# Designing a minibinder for a ChrR-like cupin

Our target is a ChrR-like cupin domain-containing protein from Rhodobacterales.

Target sequence: MRLPRYNKAIVAVFCLATTLTASASPAADLGGHVVVPYQSAKFMPLMGGPAEIAVLSGNPQTGPSSILLRFPPKYPGAMHSHTAGYHAIVIEGASKHWTENSDAASAPLQTPGDYWFQAGDQVHQDSFPSDEITTVFLRFEGPVDFFLAEK

Starting binder: MEFTAGGVTVREKEVDGMKYLVVRFGGKANIFNLTAVKNPEVRELFFDFAREAAEVMEKAIDENPDMSEKEAFKIFRKIYRKYFAKYFEIMQ

Co-folded model of the target and the binder:
Amino acid sequence: MRLPRYNKAIVAVFCLATTLTASASPAADLGGHVVVPYQSAKFMPLMGGPAEIAVLSGNPQTGPSSILLRFPPKYPGAMHSHTAGYHAIVIEGASKHWTENSDAASAPLQTPGDYWFQAGDQVHQDSFPSDEITTVFLRFEGPVDFFLAEK
Amino acid sequence: MEFTAGGVTVREKEVDGMKYLVVRFGGKANIFNLTAVKNPEVRELFFDFAREAAEVMEKAIDENPDMSEKEAFKIFRKIYRKYFAKYFEIMQ
Repeated sequence: MRLPRYNKAIVAVFCLATTLTASASPAADLGGHVVVPYQSAKFMPLMGGPAEIAVLSGNPQTGPSSILLRFPPKYPGAMHSHTAGYHAIVIEGASKHWTENSDAASAPLQTPGDYWFQAGDQVHQDSFPSDEITTVFLRFEGPVDFFLAEK
Repeated sequence: MEFTAGGVTVREKEVDGMKYLVVRFGGKANIFNLTAVKNPEVRELFFDFAREAAEVMEKAIDENPDMSEKEAFKIFRKIYRKYFAKYFEIMQ
């Protein structure tokens, strides 16, 4: 059986209103430095989930980047992996991080200023148990992707 | 809707009034909330990803039936990254 031809049914769709707002990325590379005031970070929905992303520097599609991720309150997360490893610091809210060989109960609760590193290609889970939005800074070591691990 | 091609399973699923597109390959999944997405071009992009992933993986497996899971996943991941980049183009 072949995939239904959705794109033919939508051939005439061209009413994409392109919003020309200030980019979420830094507007210009100013000779090797970047400043993004926290309140000016531009969040957009992350593909495939309820999380939001703001790009601070670099290009997450093609190489290493520094980003903010923002999660809704009481978000349980799911086991997943990324190709690239990342460094993370909690900015606001709270998080727990564990791998397949551990569980949420044994994971320490992380609060603003706390750091963790996650190697690429290793399945892990993050939960965000705060009653408030949780924001995390991440430095990805390569292009960003996301794959849920299902069993 | 549900179908499988090239080891890629694509299905639509409804949970609590929300419709999702689920794309699975190699014990991994991408799940897209079709109801929460307000931009129809983004919804189209998710279906385009699912279709291309299934079509490309079917061809790849036909051409090399003994391909390892790791090798196959690299091809699937390349398709994901292509559509991640397209998503950023739409949303910027």

Every structure and binding effect we discuss is predicted by computation, and none is measured.

## Helix 2 and the strands facing the target's tail

We begin with F73N, in the binder's second helix, where Phe73 rests against the target's Phe147. The mutation is predicted to weaken binding greatly. The candidate has no reliable placement on the target, but a small, polar asparagine probably cannot replace the contact between two aromatic rings.

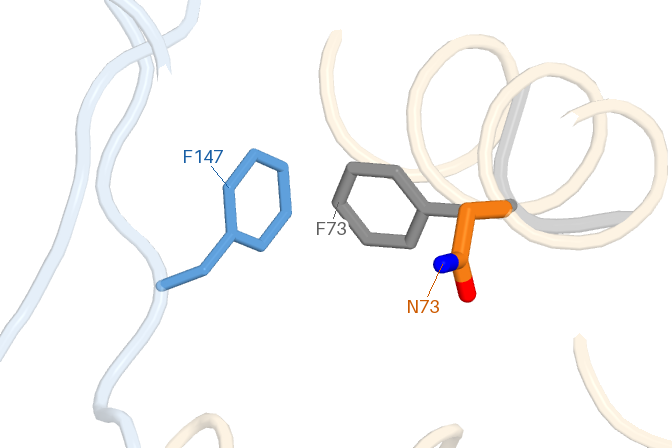
F73N is overlaid on the starting pose beside target Phe147, with the old side chain gray, the new one orange and target residues blue. Dashes in these pictures mark polar contacts in a single prediction; the text follows the consensus of the predictions, so the two can differ.

Our parent, meaning the best design so far, is still the starting binder. Next comes Y80L, at a helix 2 tyrosine touching the target's Met47, Asp145 and Phe147. This candidate ranks far worse. Its pose is uncertain; perhaps leucine lacks the reach to span two separate stretches of the target.

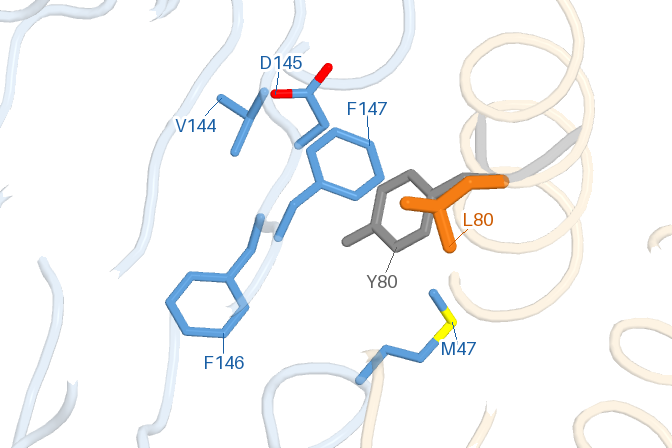
Y80L is overlaid on the parent's pose, near target Met47, Asp145 and Phe147.

Over in strand 3, R24P replaces an arginine that forms a salt bridge with the target's Glu150. The change is expected to reduce affinity sharply, and no dependable complex emerges. Proline removes the positive charge and fits poorly in strands, so either effect could be responsible.

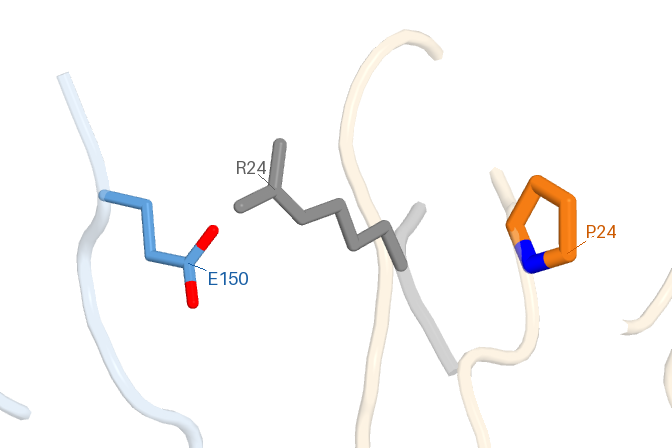
R24P is overlaid on the parent's pose beside target Glu150.

Now take two mutations together, E41K and F84M. The binder's Glu41, in helix 1, has no consistent target contact, while its Phe84, in helix 2, lies against the target's Met47 and Val144. The pair is predicted to impair binding. The binder shifts, and its Met84 keeps Val144 but trades Met47 for the target's Gln61. Losing that hydrophobic contact may matter, although we cannot separate it from the charge reversal.

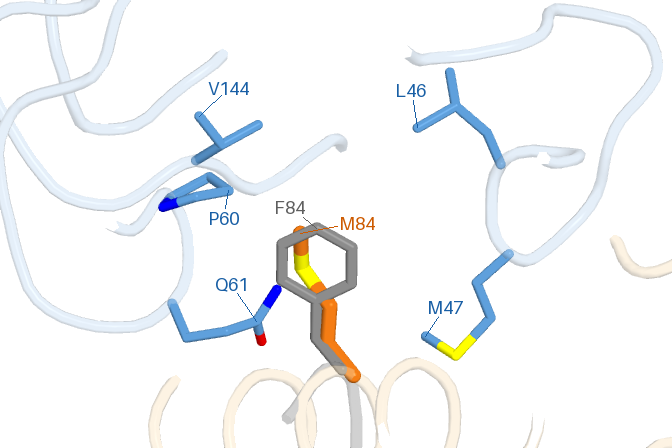
F84M appears with target Met47, Gln61 and Val144.

Another pair, E44L and F73L, changes a helix 1 glutamate with no regular partner on the target and the ring that meets target Phe147. Predicted binding is greatly diminished, and the pose is unresolved. Hydrophobicity alone may be insufficient at position 73, though E44L could also be to blame.

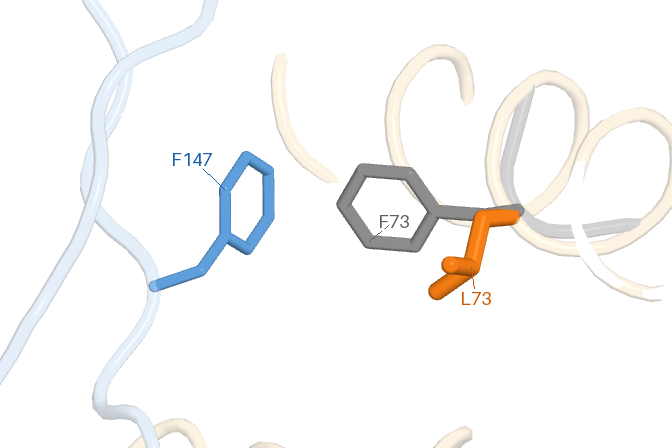
F73L is overlaid on the parent's pose beside target Phe147.

What about N30Q with F88I? In strand 4, the binder's Asn30 hydrogen-bonds to the backbone of target Phe146. In helix 2, Phe88 nestles among the target's Met44, Ile53, Val55 and Gln61. The combination ranks far worse, with no trustworthy pose. Glutamine may be too long for that hydrogen bond, or isoleucine too small for that patch, or both.

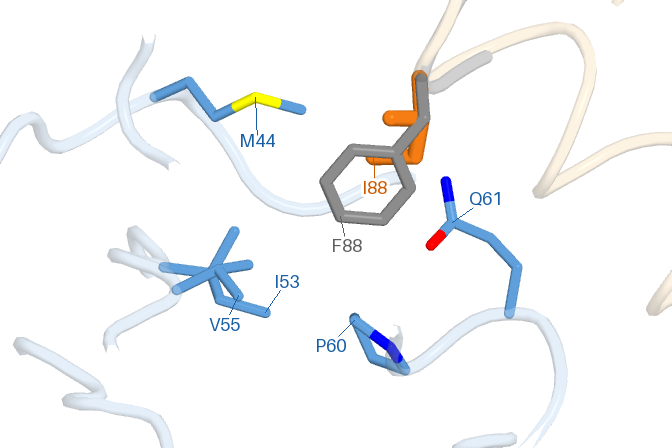
F88I is overlaid on the parent's pose among target Met44, Ile53, Val55 and Gln61.

I31Y enlarges a strand 4 isoleucine that leans on the target's Leu148. A large reduction in affinity is expected. The tyrosine still touches Leu148 and even adds a hydrogen bond to target Glu150, but the binder moves, and its Tyr87 loses target Met44. The bulkier ring may disturb the overall fit by more than a hydrogen bond can repay.

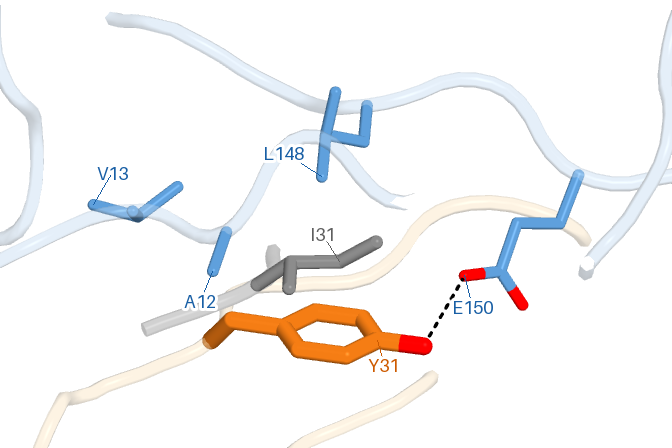
I31Y appears with target Ala12, Val13, Leu148 and Glu150.

Near the end of helix 2, M91Q replaces a methionine that covers the target's Met44 and Pro45. This is predicted to impair binding severely. We have no reliable pose to inspect, but glutamine is similar in size to methionine, which suggests that polarity is the problem on this greasy surface.

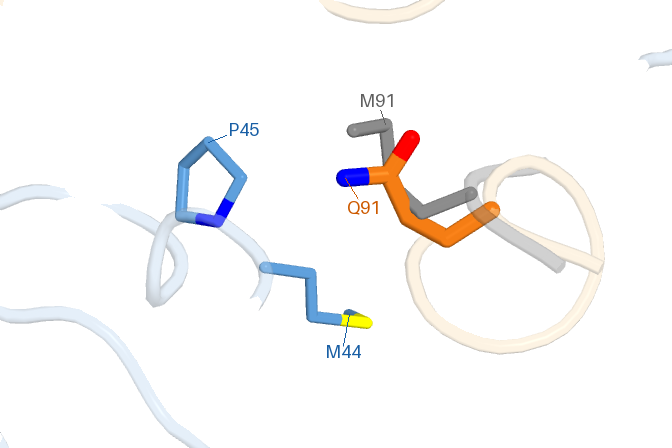
M91Q is overlaid on the parent's pose beside target Met44 and Pro45.

## Strand 2 and the surroundings of target Phe147

Still working from the starting binder, we come to E12Y, at a strand 2 glutamate with no lasting target contact. The candidate ranks worse. The tyrosine makes no lasting contact either, yet the pose changes. The binder's Phe84 picks up target Thr18, its Phe88 exchanges target Gln61 for Thr21, and its Tyr87 leaves target Met44. The contacts do not explain why this mutation moves the binder.

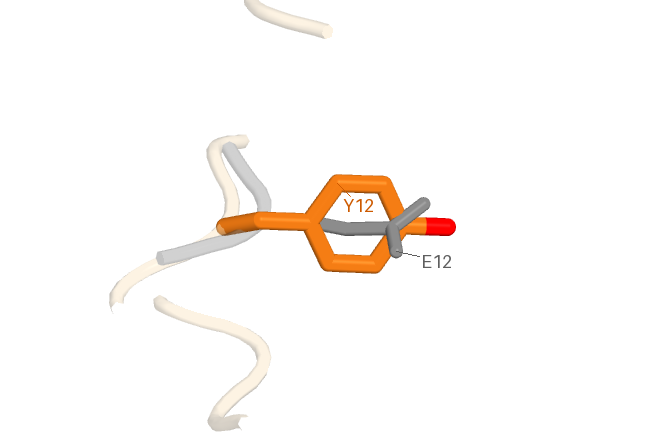
E12Y is shown with the parent overlaid on the new pose and no target residue near enough to draw.

F76Y adds a hydroxyl to a helix 2 ring that sits against the target's Phe147. The mutation is predicted to strengthen binding, and this candidate becomes the parent. The binder repositions, with Tyr76 still on Phe147. Keeping the ring presumably preserves the packing, but no new hydrogen bond to the target accounts for the gain.

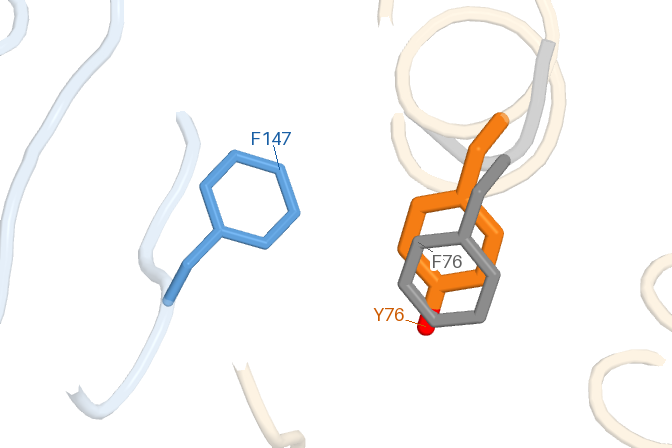
F76Y appears beside target Phe147.

On this parent, F73M replaces the neighboring ring, which also contacts target Phe147. It ranks far worse. Met73 makes no stable contact with the target, and the binder's Ala29 stops packing against target Glu150. The binder's Arg77 gains a hydrogen bond to target Thr83 and a salt bridge to target Asp121, apparently without compensating. Taken together, the asparagine, leucine and methionine candidates suggest that position 73 needs its aromatic ring.

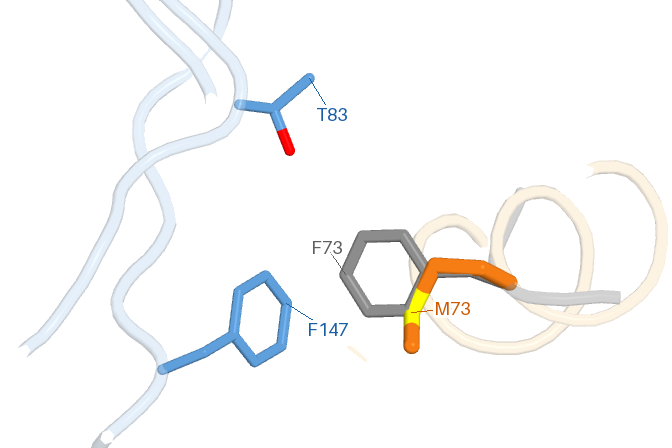
F73M appears with target Thr83 and Phe147.

A29M and F32I both fall in strand 4. The binder's Ala29 shares a backbone hydrogen bond with target Leu148 and touches target Glu150, while its Phe32 meets target Met47. Together they are expected to reduce affinity. Those contacts all survive, Met29 adds packing against Leu148, and the binder's Tyr80 gains a hydrogen bond to the backbone of target Phe146. The pose shifts, perhaps to a poorer fit, but the contacts neither explain the loss nor single out a mutation.

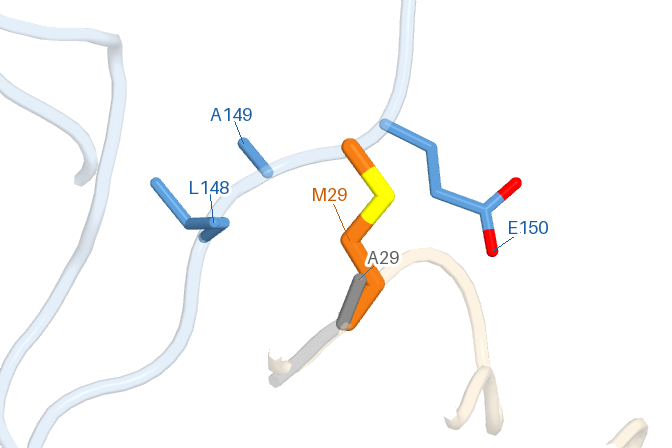
A29M appears with target Leu148, Ala149 and Glu150.

## Target Asp145, Met47 and the periphery

Back in helix 2, consider R81H with E89G. The binder's Arg81 touches target Pro143 and forms a salt bridge with target Asp145; its Glu89 has no persistent target contact. The pair is predicted to boost binding, so both join F76Y in the parent. His81 lies against Asp145 and hydrogen-bonds to it, and in the shifted pose the binder's Phe84 gains target Leu46 and Pro60. The shorter histidine may let the helix settle more snugly, though the glycine could contribute too.

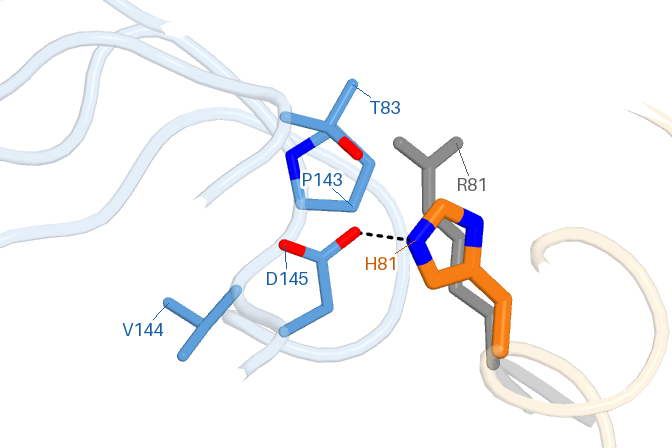
R81H appears with target Thr83, Pro143, Val144 and Asp145.

F46V shrinks a helix 1 residue that contacts the target's Met47. Binding is predicted to weaken. Valine still reaches Met47, but the binder moves: its Tyr80 and Phe84 both lose that methionine, and Phe84 also loses target Leu46. The larger ring probably helps hold the surrounding aromatic cluster in place.

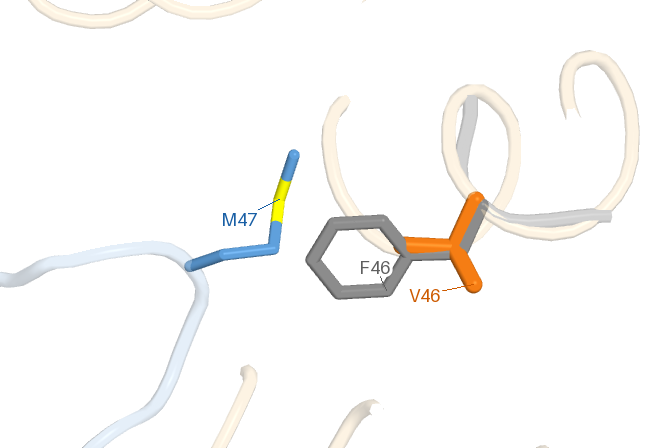
F46V appears beside target Met47.

T9K puts a positive charge in strand 2, at a threonine that does not consistently touch the target. The candidate ranks about the same, and the parent stays. Lysine finds no regular partner either, which likely explains the indifference.

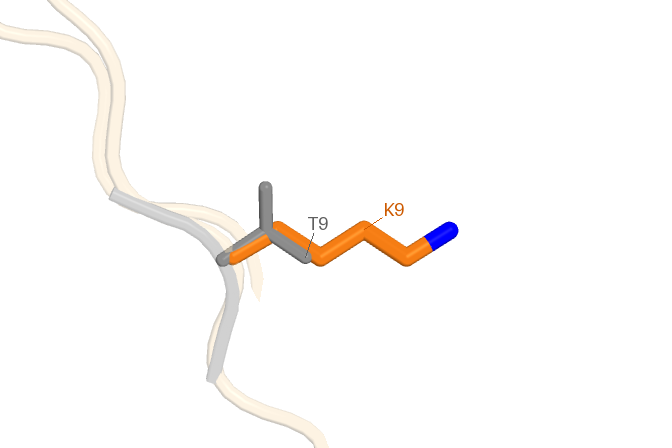
T9K is shown with no target residue near enough to draw.

## The interface as a whole

The best design carries F76Y, R81H and E89G. It ranks far better than the starting binder, and its interface is predicted with confidence.

Final binder: MEFTAGGVTVREKEVDGMKYLVVRFGGKANIFNLTAVKNPEVRELFFDFAREAAEVMEKAIDENPDMSEKEAFKIYRKIYHKYFAKYFGIMQ

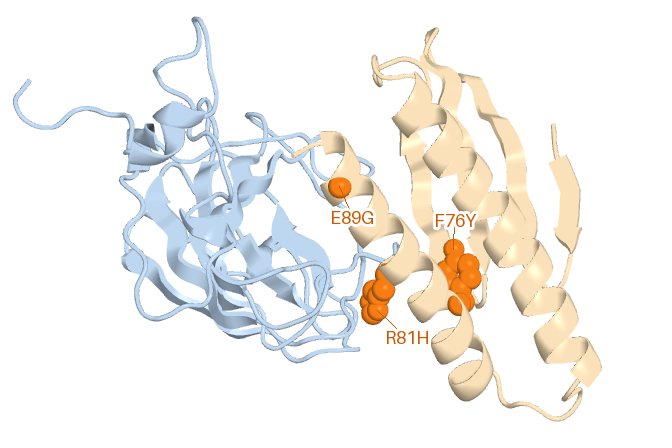
The final complex has the target in pale blue and the binder in pale orange, with orange spheres marking the side chains changed from the start.

So what does this target want? The predictions favor aromatic side chains around its Phe147: phenylalanine at binder position 73 and tyrosines at 76 and 80. Along the target's loop from Met44 to Met47, they favor large, mostly hydrophobic residues, supplied by the binder's Phe32, Phe46, Phe84, Tyr87, Phe88 and Met91. Within that group, single mutations support Phe46 and Met91; the case for the others rests on paired mutations or modelled contacts.

Polar contacts complete the modelled interface. The binder's Gly27, Ala29 and Asn30 hydrogen-bond to the backbone of the target's tail, with a compact Ile31 alongside. The binder's Arg24, Arg77 and His81 meet the target's acidic Glu150, Asp121 and Asp145, respectively.

The predictions argue against swapping the interface rings for smaller or more flexible side chains, and against proline at binder position 24, a bulky ring at 31 or a polar residue at 91. They also caution us against counting on an added hydrogen bond when packing elsewhere is lost.